# Engineering a minibinder against a Gemella DnaD N-terminal domain-containing protein

The target is a DnaD N-terminal domain-containing protein from Gemella.

Target sequence: MININTNGLLIDTDFLMNYKKHNLSGEEALFLLQINYLTEQGKKLFSVNSFSAALDMTENEVFDKLNILLRKEVIKLSKDNRIYFTIFSNEGYYSLRELLKLVERVSSKVMTSKEIDIVTSWFDKKYTKAEIDEALSISTNINYVNGILNNKSIKEQNINYESDDNLGYDWFGR

Starting binder sequence: MTEIERYELQLRDLQIAILSVPREQYQTRNGDGALQAALEAMKQELQDEYERVERLLEAAEARQ

Here is the predicted structure of the unmutated complex.
């Protein structure tokens, strides 16, 4: 019986084959995948005790491995005990559903069929999450974002700076 | 090394330091309550410093 649809972890093929690019040993890469699974990609709070129990490791071993991952910059910790997985931030691609939902939320409108076709082309062209997120941070105009993704030369045209708080707040994250 | 890169390294080192506190609290859990309180105060101090450096990074990024 294949459990692909109900249990297990989908692993990025590039990470599986190339984890040494992050200076990770095989044991360290496995631990990173295990905590990614146990936290549901960082959505769940973590505790050292829960990792210790689930992985049959001492709490000291869990602390040591977390420190190694922090030092190698493949994770960051939040104040509320969540793990942010930095190298899975290139987690490939949005699904089409995720992408359409994201663009609809950011643009605050119902997309026309033409706009849906444009956004679908981004999915078909395999633009990464990072590429799409960067382009959407520049503009919420779907045609302008499409130009950015396809052709970089539109980047030099006047990009909207308003809502810029001059104190540097939030433009970096939103 | 740039100012931004320096702050990013400081934040990484601060997270490592912050994680070491609960490890020390666990290892000394059966000991002196004054030590547990001191460790908690140190954790708060490190978290405050993390927030301060984080704001410095945000300001540096805004100047770029």
């Amino acid at each position: 019986m294949i459990n692909i649809n109900t249990n297990g972890l989908l692993i990025d093929t590039d990470f599986l084959m190339n984890y040494k690019k992050h200076n990770l040993s095989g044991e360290e890469a496995l631990f990173l995948l295990q905590i990614n699974y146990l936290t549901e990609q960082g959505k769940k709070l973590f505790s050292v005790n829960s990792f210790s129990a689930a992985l049959d490791m001492t709490e000291n071993e869990v602390f040591d491995k977390l420190n190694i991952l922090l030092r190698k910059e493949v994770i960051k910790l939040s104040k509320d005990n969540r793990i942010y997985f930095t190298i899975f931030s290139n987690e490939g691609y949005y699904s089409l559903r995720e992408l359409l939902k994201l663009v609809e939320r950011v643009s605050s409108k119902v997309m026309t069929s033409k706009e849906i076709d444009i956004v679908t082309s981004w999915f078909d062209k395999k633009y990464t999450k990072a590429e799409i997120d960067e382009a959407l941070s520049i503009s919420t105009n779907i045609n302008y974002v499409n130009g950015i993704l396809n052709n970089k030369s539109i980047k030099e045209q006047n990009i909207n700076y308003e809502s810029d708080d001059n104190l540097g707040y939030d433009w970096f994250g939103r | 090394m740039t100012e931004i890169e320096r702050y990013e390294l400081q934040l990484r080192d601060l997270q490592i330091a912050i994680l070491s506190v609960p490890r020390e609290q666990y290892q000394t859990r059966n000991g002196d309550g004054a030590l547990q309180a001191a460790l908690e105060a140190m954790k708060q101090e490190l978290q405050d410093e993390y927030e301060r450096v984080e704001r410095l990074l945000e300001a540096a990024e805004a100047r770029q």

All structures and outcomes here are computational predictions, untested by experiment.

## The two helices and the target strand

The first mutant puts phenylalanine in place of Gln15, in the binder's first helix. The prediction reads as a large loss in affinity against the starting design, our initial reference. Gln15 lies against target Lys76 and Leu77 and hydrogen bonds to the Leu77 backbone. A phenylalanine side chain cannot make that bond, but the mutant cannot be placed reliably on the target, so the cause is uncertain.

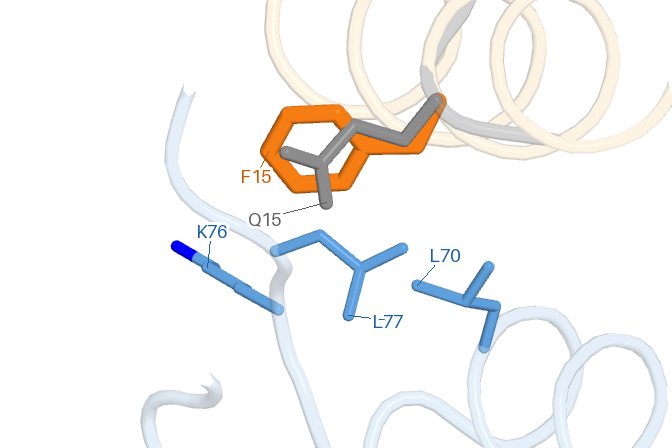
Phenylalanine (orange) in place of Gln15 (gray), overlaid on the reference pose, with target Leu70, Lys76 and Leu77 (blue). Here and below, any dashes link polar atoms that lie close in one sampled model; some don't hold up in repeat predictions, and the text doesn't count them.

With phenylalanine in place of Gln47, in the second helix, the binder's predicted hold on the target is much stronger. The glutamine has no lasting partner, whereas the ring rests on the target strand at Leu77, Ser78 and Lys79. The binder shifts, bringing its Tyr26 against target Phe63, while its Arg12 loses a hydrogen bond to the target Arg71 backbone and a salt bridge to target Glu73. The added nonpolar burial plausibly outweighs these losses. This mutant becomes the reference.

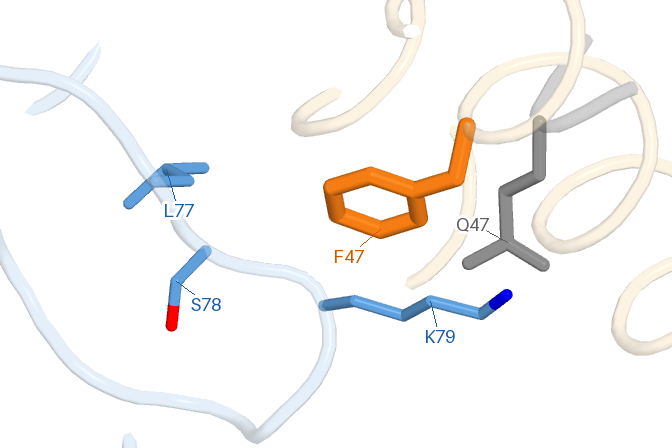
Phenylalanine in place of Gln47, with target Leu77, Ser78 and Lys79.

## The first helix and the target helix

The next mutant has histidine in place of Tyr26. It seems, as modelled, to bind about as strongly as the reference. Histidine keeps the tyrosine's contacts with target Glu59 and Phe63 and adds a hydrogen bond to Glu59. Binder Arg23 gains a hydrogen bond to target Asn60, but binder Pro22 draws away from Phe63. These changes may cancel, and Tyr26 stays.

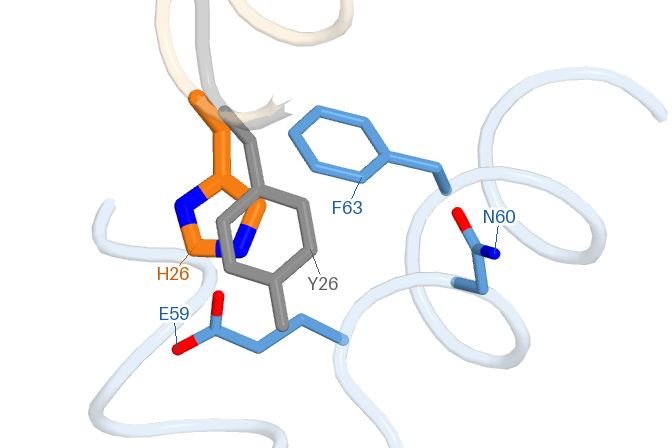
Histidine in place of Tyr26, with target Glu59, Asn60 and Phe63.

Now take valine in place of Ile16 together with phenylalanine in place of Gln27. The computed result is a probable gain in affinity. Valine touches target Leu70 as well as Arg71, the isoleucine's partner. Where Gln27 only grazes target Asn60, phenylalanine covers Asn60 and Phe63, pairing one aromatic ring with another. New hydrogen bonds link binder Arg23, Tyr26 and Lys43 to target Asn60, Glu59 and Asn81, respectively. Neither edit can be credited alone, and both enter the reference.

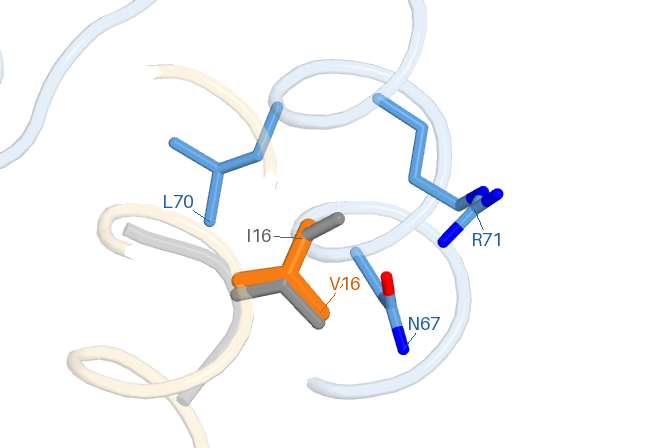
Valine in place of Ile16, with target Asn67, Leu70 and Arg71.

## The periphery of the second helix

With aspartate in place of Glu58, the binder's predicted hold is essentially unchanged. Neither acid makes steady contact with the target, so shortening the side chain presumably matters little, although binder Phe27 now also meets target Glu59. The reference stands.

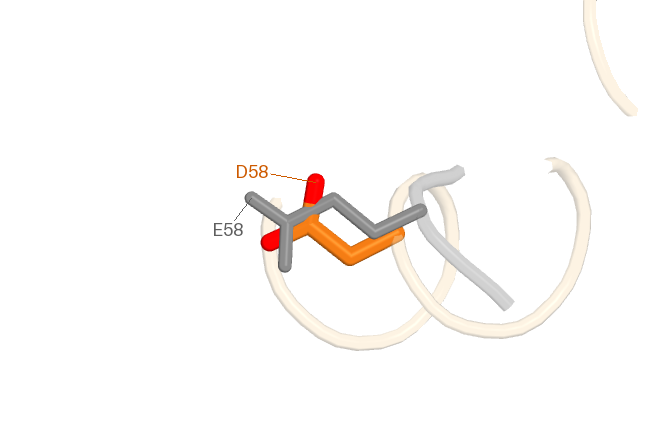
Aspartate in place of Glu58, with no target residue near enough to show.

Another mutant combines glutamate in place of Met42 with aspartate in place of Glu58. It appears in the prediction to bind about as well as the reference. Position 42 stays clear of the target with either side chain. Binder Asp58 and Glu61 now form salt bridges with target Arg97 and Lys101, respectively, but such peripheral charge pairs may barely repay the cost of shedding water. Neither edit is kept.

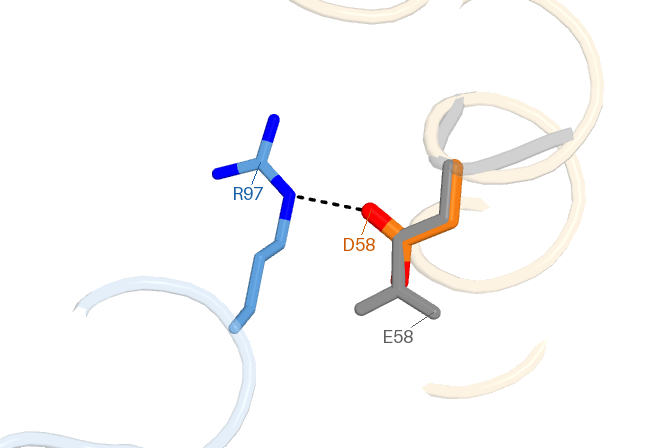
Aspartate in place of Glu58 near target Arg97, with the reference binder overlaid on the new pose.

## The binding face of the first helix

Consider tyrosine in place of Val16, methionine in place of Leu19 and isoleucine in place of Tyr26. Together they point to a large loss in predicted affinity. In the reference, Val16 meets target Leu70 and Arg71, Leu19 nestles among target Phe63, Leu66, Asn67, Leu70 and Leu77, and Tyr26 bonds to target Glu59. The edits may spoil this close fit, but the mutant has no dependable modelled position from which to assign blame. It is discarded.

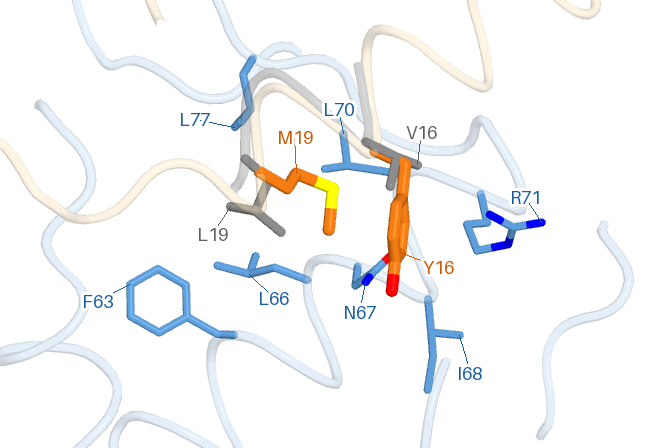
Methionine in place of Leu19 and tyrosine in place of Val16, overlaid on the reference pose, with target residues including Phe63, Leu70, Arg71 and Leu77.

When histidine in place of Tyr26 is tried on the present reference, the binder's predicted hold is weaker. Both rings hydrogen bond to target Glu59 and lie against Glu59 and Phe63, so the contacts do not explain the loss. Since the same edit is neutral in the earlier design, its effect may depend on its neighbours. Tyr26 is retained.

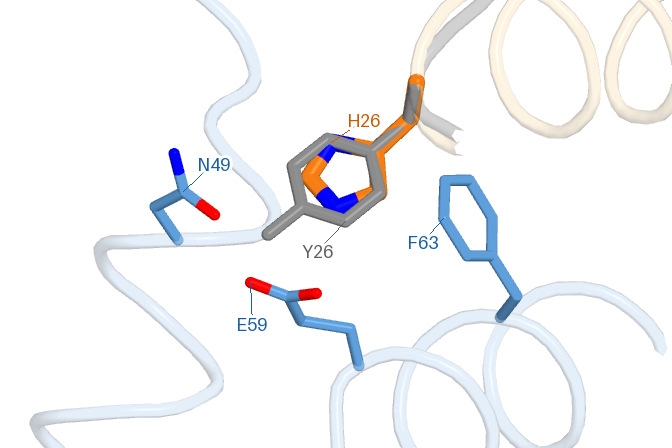
Histidine in place of Tyr26 near target Asn49, Glu59 and Phe63, with the reference binder overlaid on the new pose.

The next mutant carries phenylalanine in place of Tyr26 and aspartate in place of Phe27. It seems, by prediction, to bind far less strongly than the reference. Phe26 preserves the packing but lacks the hydroxyl that bonds to target Glu59, and Asp27 gives up contact with target Asn60 and Phe63. Either loss could matter, as could a negative charge near an acidic stretch of the target. Both edits are dropped.

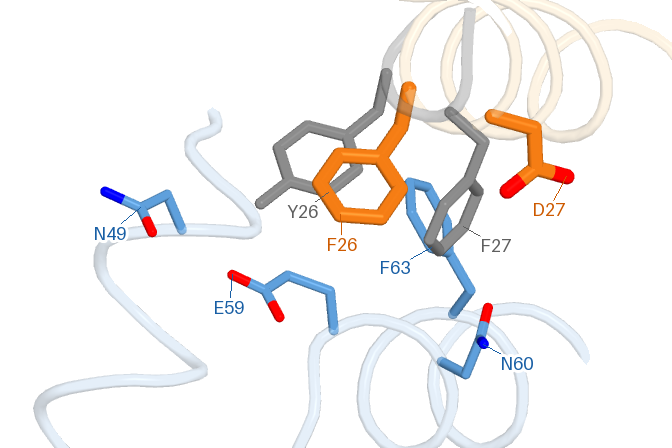
Phenylalanine in place of Tyr26 and aspartate in place of Phe27, with target Asn49, Glu59, Asn60 and Phe63.

For tryptophan in place of Arg12, the expected result is a large loss in affinity. Arginine lies against target Arg71 and Glu73, whereas tryptophan leaves Arg71 and settles on target Glu73, Ile75 and Lys76. Removing a positive charge beside Arg71 might look helpful, but this charged edge apparently suits a flexible, polar side chain better than a bulky ring. Arg12 stays.

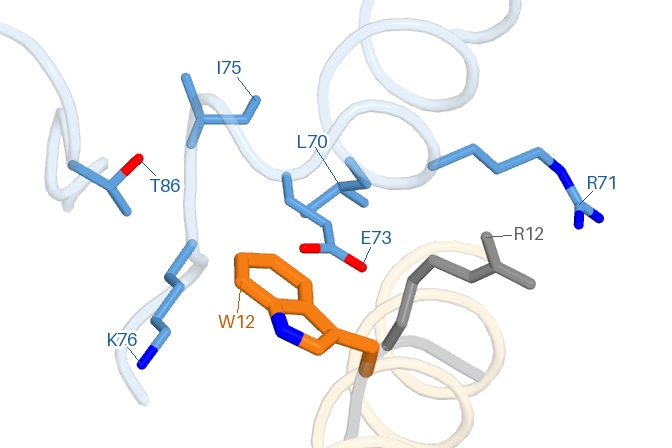
Tryptophan in place of Arg12, with target residues including Arg71, Glu73, Ile75 and Lys76.

## The margins of the interface

With arginine in place of Glu8, tyrosine in place of Leu35 and aspartate in place of Glu58, the binder's predicted hold is stronger. Position 8, in the first helix, and position 35, in the second, have no steady target partner before or after. Asp58 forms a salt bridge with target Arg97, and binder Phe27 reaches target Glu59, but both contacts appear earlier without benefit. The gain is therefore unexplained by the contacts. All three edits join the reference.

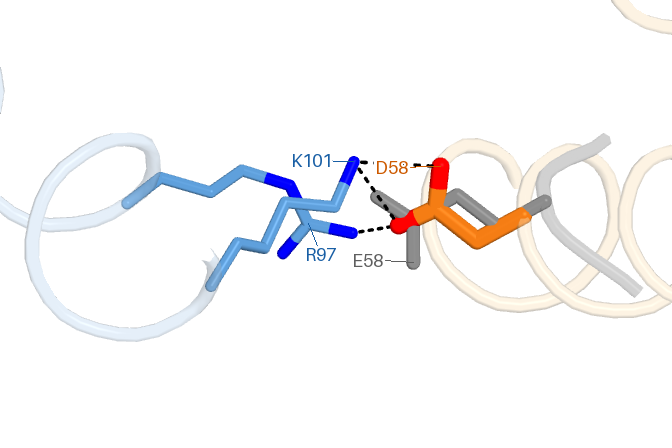
Aspartate in place of Glu58, with target Arg97 and Lys101.

Next comes methionine in place of Pro22, in the first helix. As modelled, this mutant seems to bind more strongly than the reference. Proline only brushes target Phe63, while the longer methionine reaches target Phe46. Its flexible, sulfur-containing side chain suits an aromatic partner, which may explain a gain even though binder Ile18 leaves target Leu77 and binder Asp58 loses its salt bridge. Met22 is carried forward.

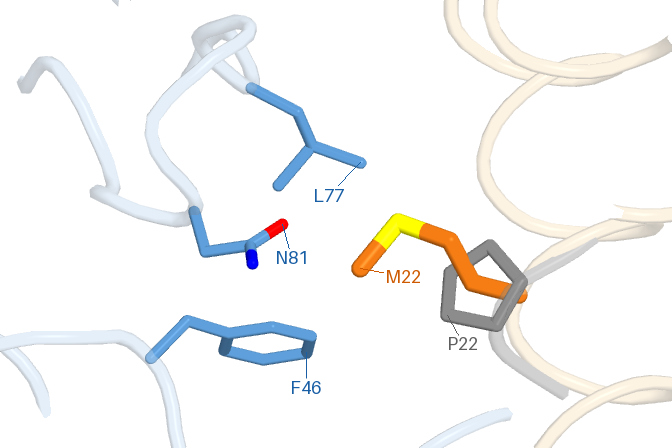
Methionine in place of Pro22, with target Phe46, Leu77 and Asn81.

## Around target Phe63 and Leu70

Glutamate in place of Val16, paired with tyrosine in place of Phe27, probably makes no real difference to predicted affinity. Glu16 keeps the contact with target Arg71 and adds a salt bridge. Tyr27 stays on target Phe63 but trades packing against Glu59 and Asn60 for hydrogen bonds to Asn60, whose backbone loses its bond to binder Arg23. The polar gains may simply offset what is lost, and the reference is unchanged.

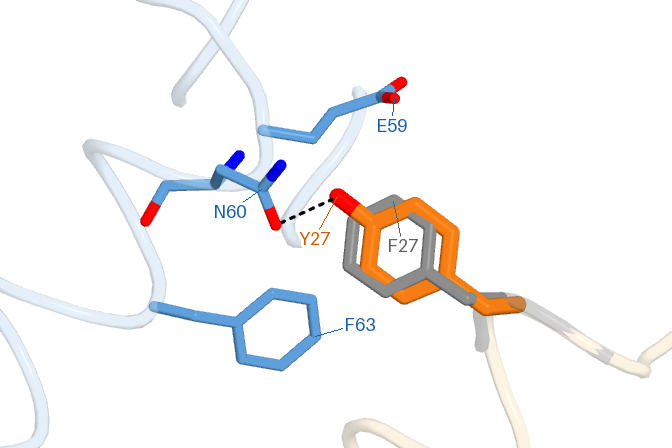
Tyrosine in place of Phe27, with target Glu59, Asn60 and Phe63.

In the mutant with tyrosine in place of Leu19, the binder's computed hold is weaker. Tyrosine still touches target Phe63, Asn67 and Leu70 and adds a hydrogen bond to the Phe63 backbone, but it loses target Leu66 and Leu77. Binder Arg23 also loses its bond to the target Asn60 backbone. A branched aliphatic side chain probably fills this largely nonpolar hollow better than a long, flat ring. Leu19 stays.

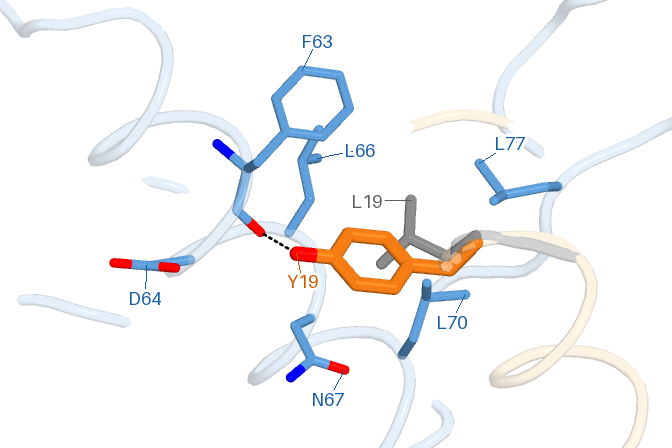
Tyrosine in place of Leu19 among target residues including Phe63, Leu66, Leu70 and Leu77, with the reference binder overlaid on the new pose.

Histidine in place of Tyr26 now returns in the updated background. The mutant seems, in the prediction, to bind about as strongly as the reference. Histidine reproduces the hydrogen bond to target Glu59 and the packing against Glu59 and Phe63, suggesting that either polar ring can serve in this setting. The edit is not adopted.

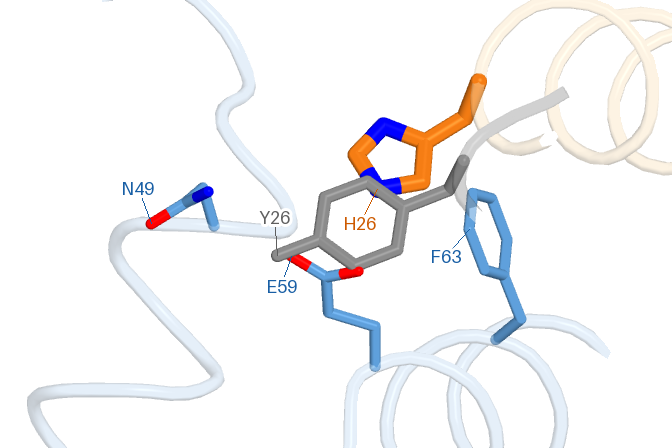
Histidine in place of Tyr26, with target Asn49, Glu59 and Phe63.

Tyrosine in place of Gln15 with tryptophan in place of Val16 reads as a large loss in predicted affinity. Tyr15 retains the hydrogen bond to the target Leu77 backbone but no longer packs against that residue. Trp16 leaves target Arg71 and scarcely reaches target Asn67. Binder Leu19 and Phe27 also part from target Phe63, and binder Arg12 from target Glu73, as though the added bulk wedges the helix away. Neither edit is kept.

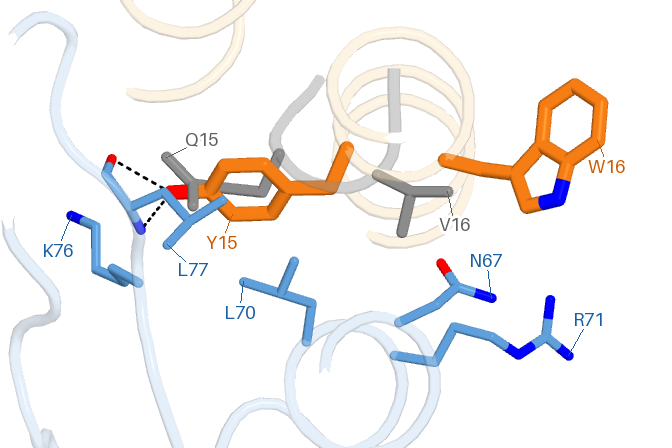
Tyrosine in place of Gln15 and tryptophan in place of Val16, with target Asn67, Leu70, Arg71, Lys76 and Leu77.

## The target strand and its neighbours

With phenylalanine in place of Tyr50 and isoleucine in place of Glu54, the binder's modelled hold is about the same. Both original residues, in the second helix, only skim target Lys76. Phe50 finds target Trp171, and Ile54 has no steady partner. These positions seem to contribute little, and the reference stands.

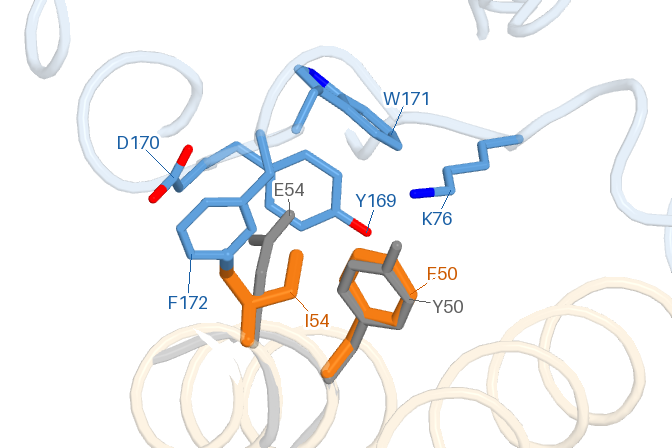
Phenylalanine in place of Tyr50 and isoleucine in place of Glu54 near target residues including Lys76 and Trp171, with the reference binder overlaid on the new pose.

Another mutant has glutamate in place of Arg23, histidine in place of Phe47 and methionine in place of Tyr50. It appears, as computed, to bind less strongly than the reference. Glu23 forfeits arginine's hydrogen bonds to target Asn60 and turns a salt bridge with target Asp64 into a meeting of like charges. His47 keeps target Lys79 but loses Leu77 and Ser78, and Met50 makes no lasting contact. Repulsion and reduced strand coverage are both plausible causes, and the edits are set aside.

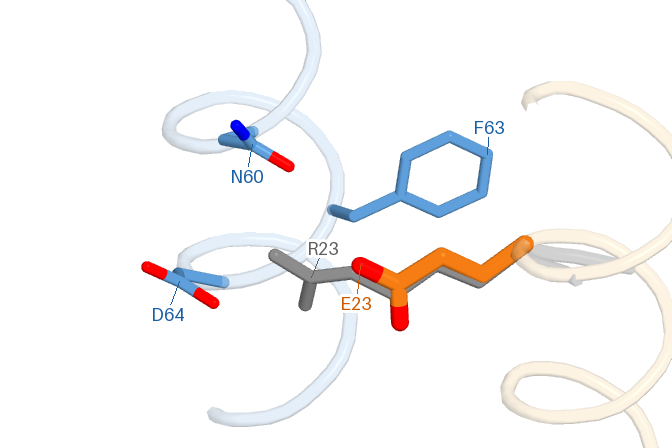
Glutamate in place of Arg23, with target Asn60, Phe63 and Asp64.

For lysine in place of Gln15 with tyrosine in place of Leu19, the prediction is a large loss in affinity. Lys15 gains a salt bridge to target Glu73 but abandons target Lys76 and Leu77, including the backbone hydrogen bond. Tyr19 again misses target Leu66 and Leu77, and binder Arg12 and Val16 lose their packing on target Arg71. The loss exceeds that for Tyr19 alone, suggesting that lysine adds harm. The reference is retained.

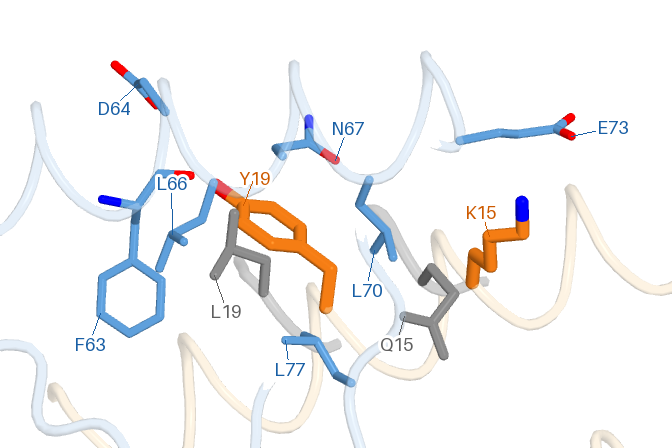
Tyrosine in place of Leu19 and lysine in place of Gln15, with target residues including Phe63, Leu70, Glu73 and Leu77.

## The interface as a whole

The best design carries Arg8, Val16, Met22, Phe27, Tyr35, Phe47 and Asp58. Its interface is confidently modelled, and it is predicted to bind far more strongly than the starting design.

Final binder sequence: MTEIERYRLQLRDLQVAILSVMREQYFTRNGDGAYQAALEAMKQELFDEYERVERLLDAAEARQ

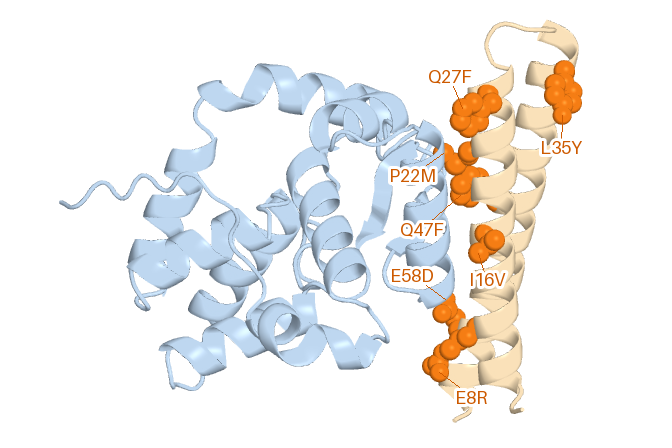
The final complex, with the target pale blue, the binder pale orange and side chains that differ from the start as orange spheres.

The predictions favor a binder with a closely fitted nonpolar centre: leucine at 19 among target Phe63, Leu66, Leu70 and Leu77, phenylalanine at 47 on the target strand, and methionine at 22 against target Phe46. They also favor aromatic rings at binder positions 26 and 27 beside target Phe63, with tyrosine the most dependable choice at 26 for bonding to target Glu59.

Around this centre, they favor polar binder residues: Gln15 for the target Leu77 backbone, Arg23 for target Asn60 and Asp64, and Arg12 beside target Glu73. Binder Glu51 pairs with target Lys79, though no edit tests it. Position 16 accommodates valine, or glutamate alongside Tyr27.

The clearest things to avoid are bulky rings at binder positions 12, 15 and 19. Combined edits also caution, less directly, against large rings at 16, lysine at 15 and acids at 23 or 27. An extra hydrogen bond or peripheral salt bridge is no assurance of better predicted binding, particularly when it costs existing packing.